Interviewer: The target is a PH domain-like protein from Neocallimastigaceae, and the binder is a nanobody, numbered sequentially along its chain.

Target: MDTAQKHAINLSVLKRYDNSITTIIESSSHVVVYSFEPSLQTWKKKGIEGTMFIFRRTKEPTTGFLVMNRLTPDNLIVYITSNMEIEISGDFVIYKTADDDVNGLWIYEAKDRERVGALLQEYALKI

Starting design: QVQLQESGGGLVQAGGSLRLSCAASGRIYLIIIVGWFRQAPGKEREFVAAINWIDDETNYADSVKGRFTISRDNAKNTVYLQMNSLKPEDTAVYYCAAKNSSREESEYEYWGQGTQVTVSS

A model of the two together, with the target as the first chain:
Amino acid sequence: MDTAQKHAINLSVLKRYDNSITTIIESSSHVVVYSFEPSLQTWKKKGIEGTMFIFRRTKEPTTGFLVMNRLTPDNLIVYITSNMEIEISGDFVIYKTADDDVNGLWIYEAKDRERVGALLQEYALKI
Amino acid sequence: QVQLQESGGGLVQAGGSLRLSCAASGRIYLIIIVGWFRQAPGKEREFVAAINWIDDETNYADSVKGRFTISRDNAKNTVYLQMNSLKPEDTAVYYCAAKNSSREESEYEYWGQGTQVTVSS
Repeated sequence: MDTAQKHAINLSVLKRYDNSITTIIESSSHVVVYSFEPSLQTWKKKGIEGTMFIFRRTKEPTTGFLVMNRLTPDNLIVYITSNMEIEISGDFVIYKTADDDVNGLWIYEAKDRERVGALLQEYALKI
Repeated sequence: QVQLQESGGGLVQAGGSLRLSCAASGRIYLIIIVGWFRQAPGKEREFVAAINWIDDETNYADSVKGRFTISRDNAKNTVYLQMNSLKPEDTAVYYCAAKNSSREESEYEYWGQGTQVTVSS
């Protein structure tokens, strides 16, 4: 299956989750989602891992990312809002959600970490 | 930013024991690995032991295996180095350090001020 066919299939899958998605901007094949647990003072897996897609959609916020979970049917989707805190720290791309929860994307492919983190930061800094 | 504070150094006779502590404060979620290093006068700083903050995996320099044990206490944000069967060659300033990556090639970014350990013969 060629790259254009694979892209079209992936886009169709993303549209089932959010039909306003129009474009896959980037992907990374192996991402594990962590949350920082304040009671334990350490990172714990959220039970979500798989291919991550950075996407564009027609609704506000116009960008986001999705981790297509290979462990359960429960995917992660995060819409990137203005002023969302995103930090690149070693193996993690750290993002904070509402209620000041601290989350981490562990990106297996070294070549993807800086690129993915920089894109997420760019989209959080509304121009 | 992460701050590290060592304690527990001192003078001990050969064959004796000491426990060093490294208390971490600040943005604890940045810590992935905590390690101990040591530097004797006129020598290069050398790795002693490390612990992964997430999964408790440990690693030791060959010169200290079987004598030193690294551990941590999550409730206190503290890493310990239990040093047993001490030798005069263990005399050094011991530094606690932390890094935000589990990758071996990554560098330790946060350092304590050091604590002196002196082992008399």

How does the starting design sit?

Designer: Its CDR1 and CDR2 cover the target's strand residues F36, W43 and I94 and nearby F92, while CDR3 meets the target loop around D91. Every structure and binding effect here is a prediction, a model's assessment of the interface rather than a measurement.

Interviewer: Each design builds on the best so far, the incumbent. What does S101H do?

Designer: The binder's S101 hydrogen-bonds to target D91. With histidine, predicted binding is weaker. The ring rests against target G90 but loses that bond, which probably suits a short hydroxyl side chain.

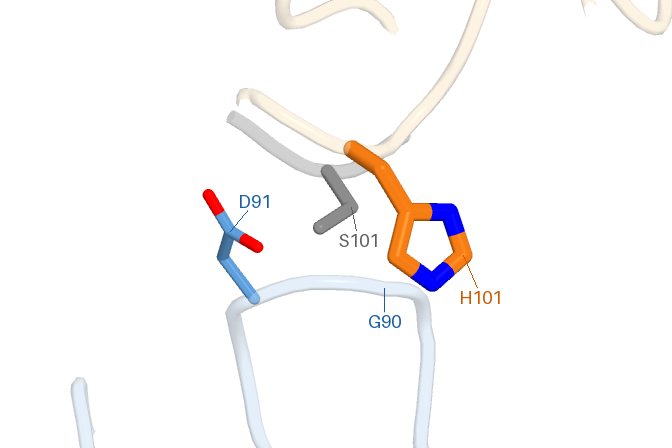
S101H beside G90 and D91, with the old side chain gray, the new one orange and target residues blue. In every panel, a dashed line is a polar contact in that particular model; the discussion ignores those that don't recur across predictions.

Interviewer: What about Y29N, L30I, S102R and R103Y together?

Designer: Y29 lies against the target's F36, W43, I94 and V102, and L30 only grazes the surface. S102 hydrogen-bonds to target D91, and R103 forms a salt bridge with it. This design is predicted to bind far worse, with no reliable pose. Losing the tyrosine's broad packing is a plausible cause, though not isolated.

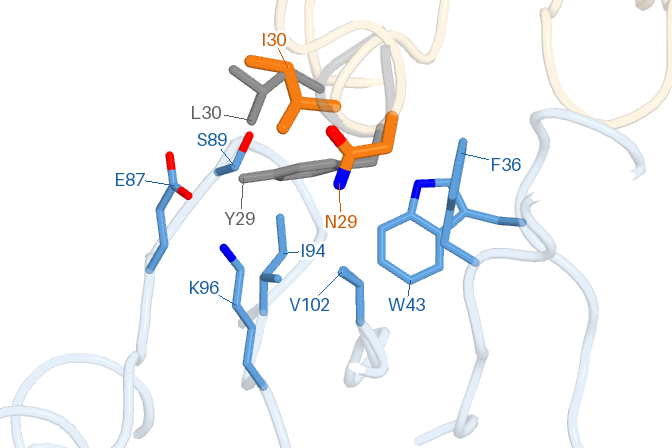
Y29N and L30I overlaid on the earlier pose, near target F36, W43 and I94.

Interviewer: And I28Q, I32W, W53T and R103K?

Designer: I28 touches target F36, I32 touches F92, W53 hydrogen-bonds to Q41 and T42, and R103 pairs with D91. The combination ranks far worse and cannot be placed confidently. Tryptophan might crowd F92, but any of the substitutions could contribute.

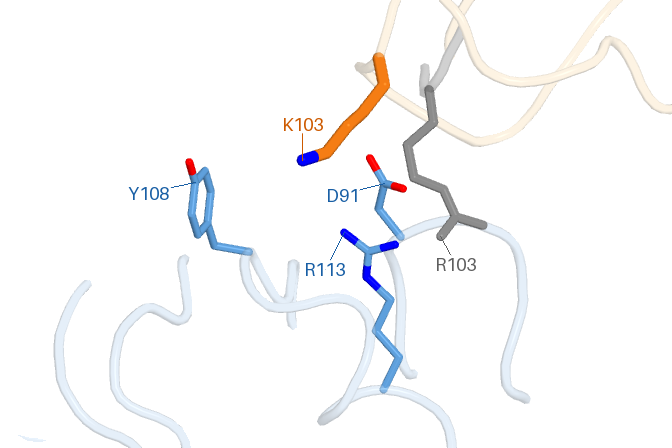
R103K near target D91, Y108 and R113.

Interviewer: How does D56E fare?

Designer: D56, in CDR2, has no lasting contact with the target. The substitution is predicted to strengthen binding, and this design becomes the incumbent. The longer glutamate makes no stable contact either, so the contacts do not explain the gain.

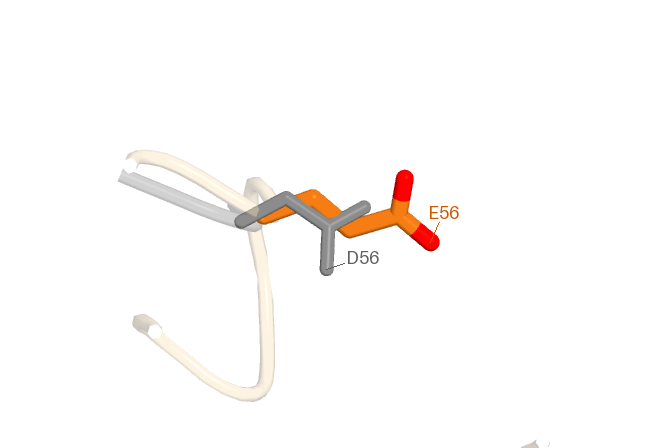
D56E, with no target residue close enough to draw.

Interviewer: What happens with R27K, I28Y, N100G and S101R?

Designer: R27 forms a salt bridge with target E87, I28 meets F36, and N100 and S101 hydrogen-bond to the S89 to D91 loop. Predicted binding is much weaker, and the pose is uncertain. Glycine may loosen CDR3 while arginine removes the serine's hydroxyl, although CDR1 changes too.

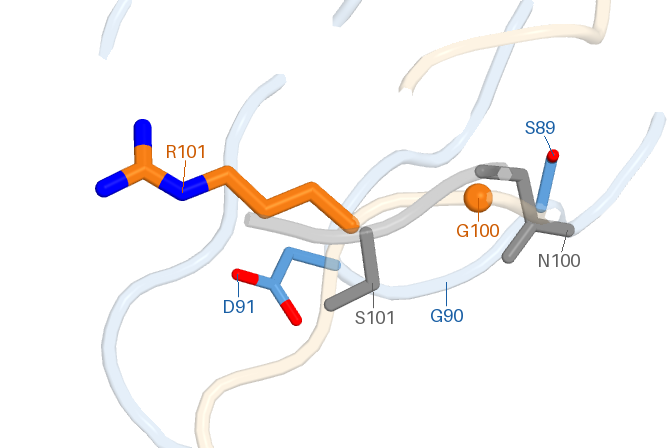
N100G and S101R beside target S89, G90 and D91.

Interviewer: Take I28T with N100D.

Designer: I28 leans on target F36, while N100 bonds to S89 and, backbone to backbone, to D91. The pair underperforms badly in silico. T28 trades F36 for a hydrogen bond to Q41, and D100 keeps the asparagine's bonds and adds one to the G90 backbone. Lost hydrophobic packing might matter, but these contacts do not account for so large a drop.

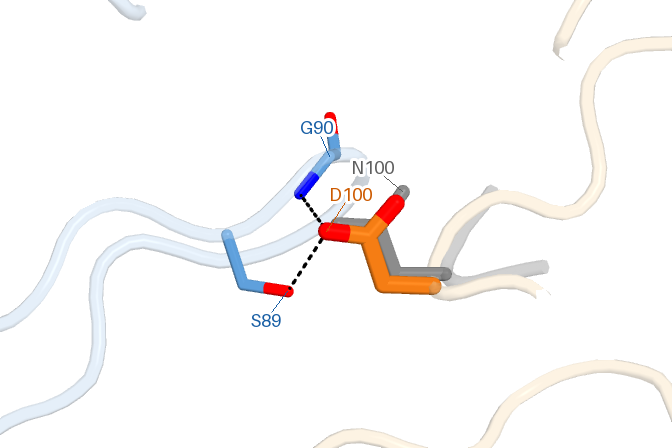
N100D next to target S89 and G90.

Interviewer: And W53T with N100D?

Designer: W53 bonds to the target's Q41 backbone and both bonds to and rests on T42, while N100 holds S89 and D91. This design is predicted to bind better and takes over as incumbent. T53 keeps only the backbone bond to T42. D100 touches S89 and bonds to the G90 and D91 backbones. Elsewhere, binder Y29 gains a hydrogen bond to E87, and R103 comes against target R113. The smaller threonine may let the loops settle differently, but neither substitution is tested alone.

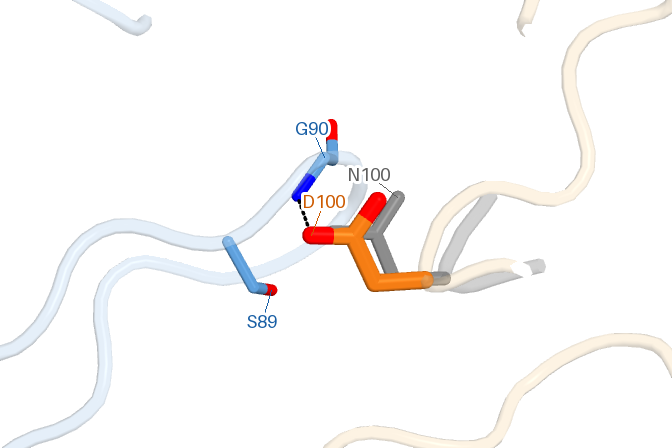
N100D alongside target S89 and G90.

Interviewer: What of S101N and S102K?

Designer: Both serines hydrogen-bond to target D91, and S101 also touches G90. Replacing them is predicted to weaken binding greatly, leaving no dependable pose. Lysine would complement the aspartate's charge, but small side chains probably fit better this close to the loop.

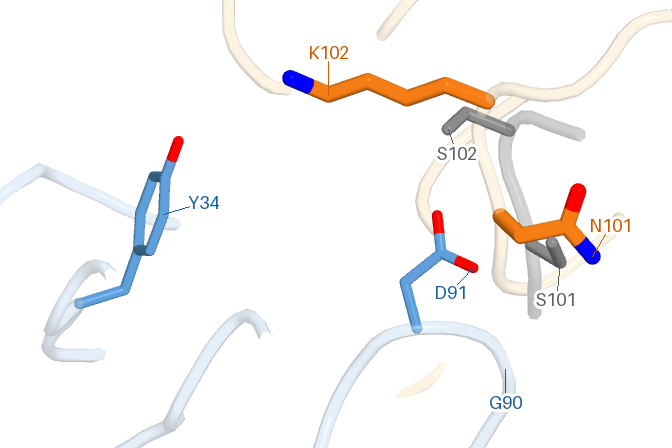
S101N and S102K near target Y34, G90 and D91.

Interviewer: How about I28T, S102A, E105D and S106A?

Designer: I28 contacts target F36, S102 bonds to D91 through backbone and side chain, and E105 and S106 make no persistent contact. The design outperforms the incumbent in silico and replaces it. T28 hydrogen-bonds to Q41, A102 retains the backbone bond to D91, and D105 and A106 still have no steady partner. Framework N74 now meets target L40, while R103 loses its D91 salt bridge and its packing against R113. The credit cannot be divided, but I28T has now appeared in both a loss and a gain, so its effect seems to depend on context.

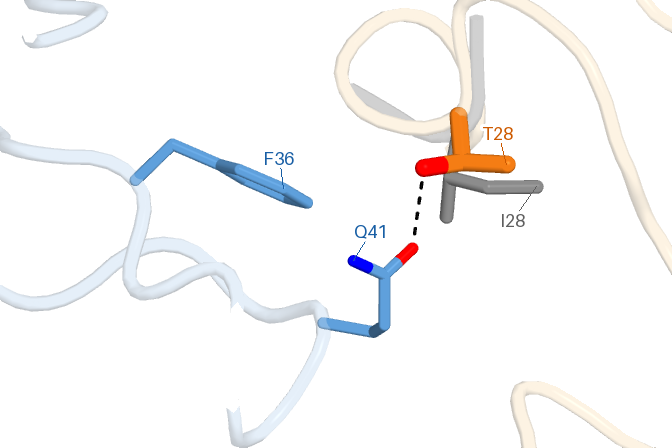
I28T beside target F36 and Q41.

Interviewer: What do I32Y and T53R do?

Designer: I32 sits against target F92, and T53 makes a backbone bond to T42. The result ranks far worse, without a trustworthy pose. Both replacements are bulkier and may crowd the surface.

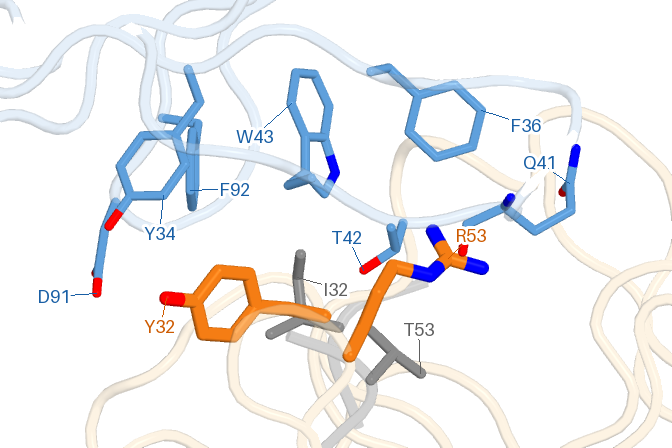
T53R and I32Y near target Q41, T42, W43 and F92.

Interviewer: And T28N with Y29Q?

Designer: T28 bonds to target Q41. Y29 fills the patch around F36 and W43 and now hydrogen-bonds to both E87 and K96. Predicted binding is far weaker, with the placement unresolved. Glutamine can form hydrogen bonds, but probably cannot replace the ring's flat packing surface.

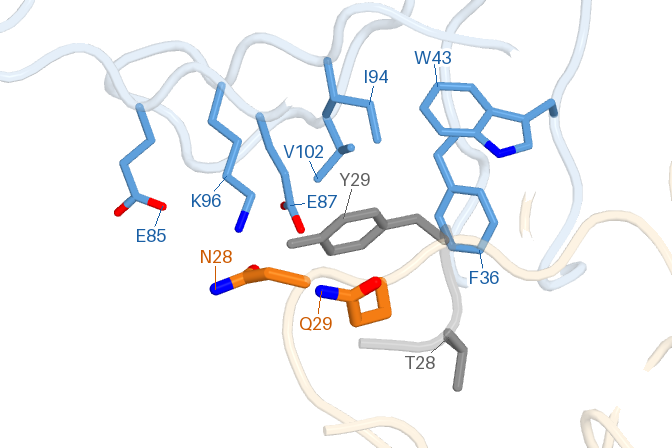
Y29Q and T28N overlaid on the earlier pose, near target F36, W43, E87 and K96.

Interviewer: Consider Y29I, L30F, I54N and S101R.

Designer: Y29 occupies that same patch, L30 brushes the target's E87, S89 and I94, I54 lies on W43 and F92, and S101 bonds to D91. This set is predicted to bind much worse and yields no convincing pose. Isoleucine lacks the tyrosine's reach and asparagine puts a polar group against aromatic rings, so several causes are possible.

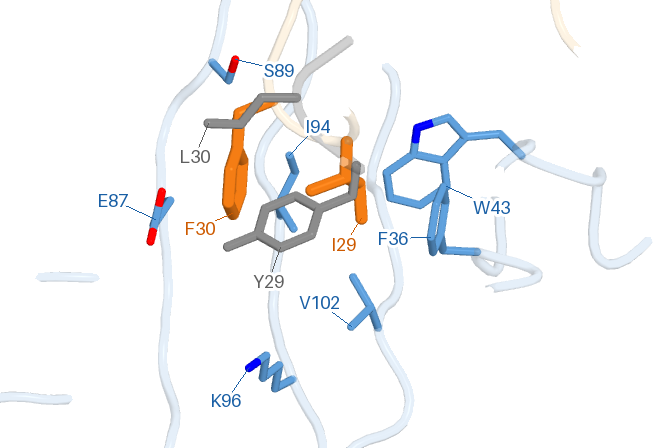
Y29I and L30F near target F36, W43, S89 and I94.

Interviewer: What about R27K and T53R?

Designer: R27 pairs with target E87, and T53 bonds to T42. The design ranks far worse. Yet K27 keeps the salt bridge, and R53 keeps the T42 bond while packing on Q41 and bonding to its backbone. Framework R72 also bonds to the L40 backbone, and R103 no longer sits near the like-charged R113. These contacts leave the loss unexplained, though both designs containing T53R fare poorly.

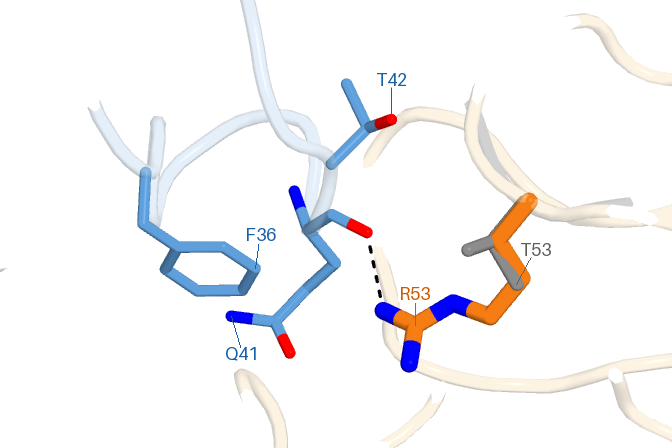
T53R beside target F36, Q41 and T42.

Interviewer: And L30M, I32P, T53V and S101A?

Designer: L30 skims the target, I32 meets F92, T53 bonds to T42, and S101 to D91. Together the substitutions are predicted to weaken binding sharply, and no clear pose emerges. Proline could distort the binder's backbone, and alanine cannot make the serine's side-chain bond.

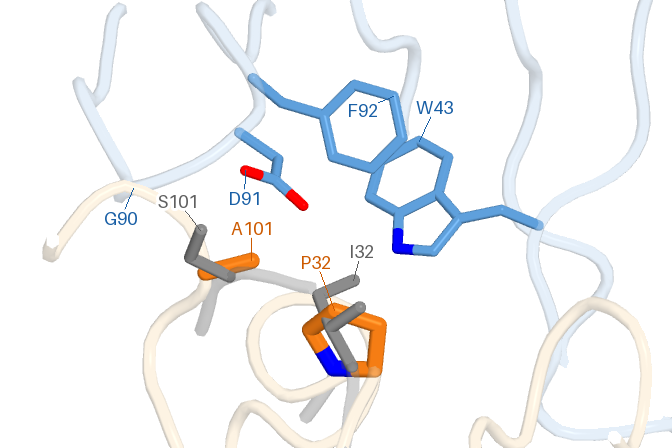
S101A and I32P overlaid on the earlier pose, near target G90, D91 and F92.

Interviewer: How do L30F and S101A fare as a pair?

Designer: L30 has only glancing contacts, while S101 touches target G90 and bonds to D91. The pair heavily underperforms in silico, with an uncertain pose. The lost hydroxyl may matter, as in every other substitution of S101, or phenylalanine may be too large.

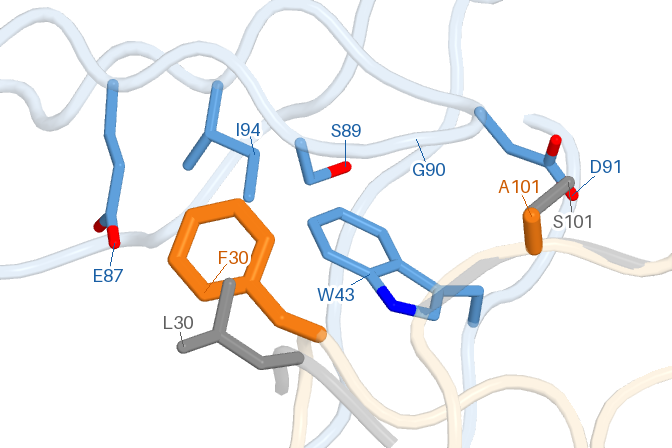
L30F and S101A overlaid on the earlier pose, near target S89, G90, D91 and I94.

Interviewer: What happens with Y29K and R103W?

Designer: Y29 covers the target's hydrophobic patch, and R103 lies near positively charged R113. Predicted binding is much weaker, with no settled pose. Any relief of charge repulsion is probably outweighed by placing lysine among hydrophobic residues and beside target K96.

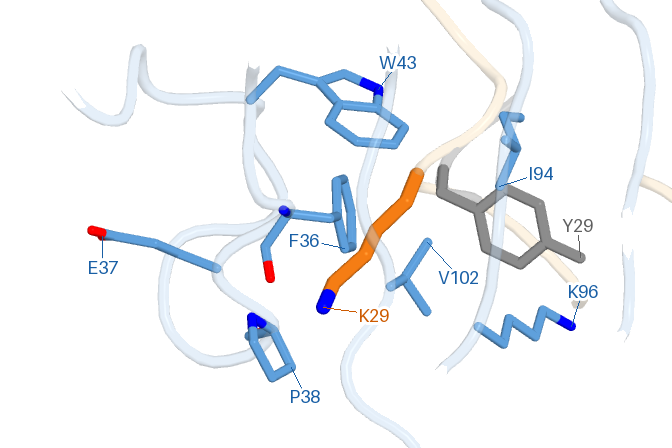
Y29K overlaid on the earlier pose, near target F36, W43, I94 and K96.

Interviewer: And R27Y with Y29K?

Designer: Both R27 and Y29 engage target E87, and Y29 also packs around W43. This design ranks far worse and lacks a credible pose. It removes the arginine's charge along with the ring at 29, and a tyrosine at 27 apparently cannot compensate.

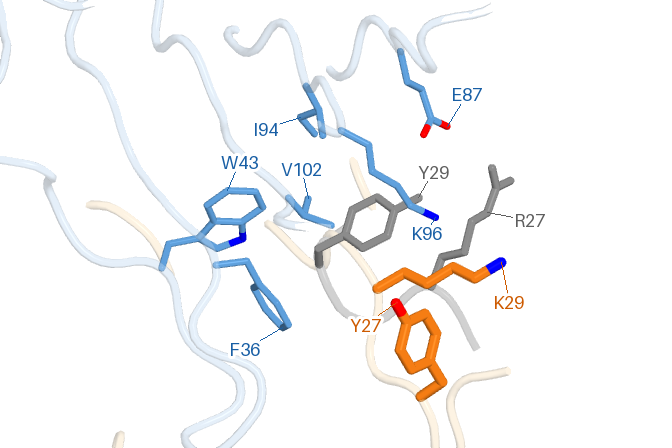
Y29K and R27Y near target F36, W43, E87 and K96.

Interviewer: Which design is best overall?

Designer: The incumbent carrying I28T, W53T, D56E, N100D, S102A, E105D and S106A. It is predicted to bind far better than the start, with a confidently modelled interface.

Its sequence is: QVQLQESGGGLVQAGGSLRLSCAASGRTYLIIIVGWFRQAPGKEREFVAAINTIDEETNYADSVKGRFTISRDNAKNTVYLQMNSLKPEDTAVYYCAAKDSAREDAEYEYWGQGTQVTVSS

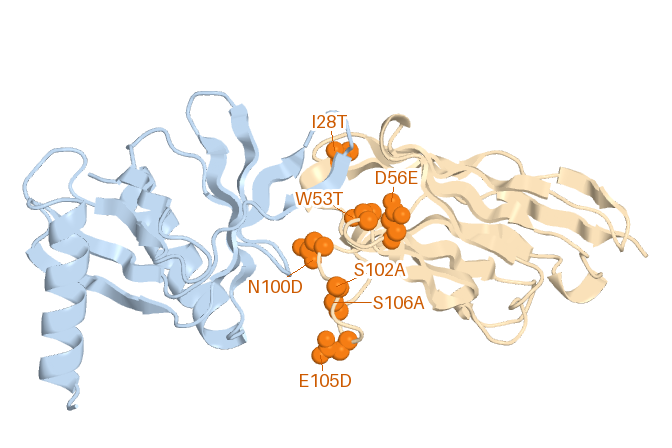
The final complex, with the target pale blue, the binder pale orange and side chains that differ from the start as orange spheres.

Interviewer: What does this target want from a binder?

Designer: The predictions favor tyrosine at binder position 29, its ring against the target's F36, W43, I94 and V102 and its hydroxyl reaching E87 and K96. Around it, they favor arginine at 27 facing E87, and isoleucines at 32 and 54 covering F92 and W43. Threonines at 28 and 53 suit Q41 and T42 in the right context, with framework R72, N74 and N77 meeting L40 and Q41.

Along the target's S89 to D91 loop, they favor compact residues and backbone hydrogen bonds: aspartate at 100, serine at 101, and alanine or serine at 102. Glutamate at 56 helps for reasons the contacts do not show.

They disfavor replacing Y29 or S101, bulky residues at 32 or 102, and arginine at 53. Of those warnings, only the one about S101 is backed by a single substitution; the rest are inferred from combinations.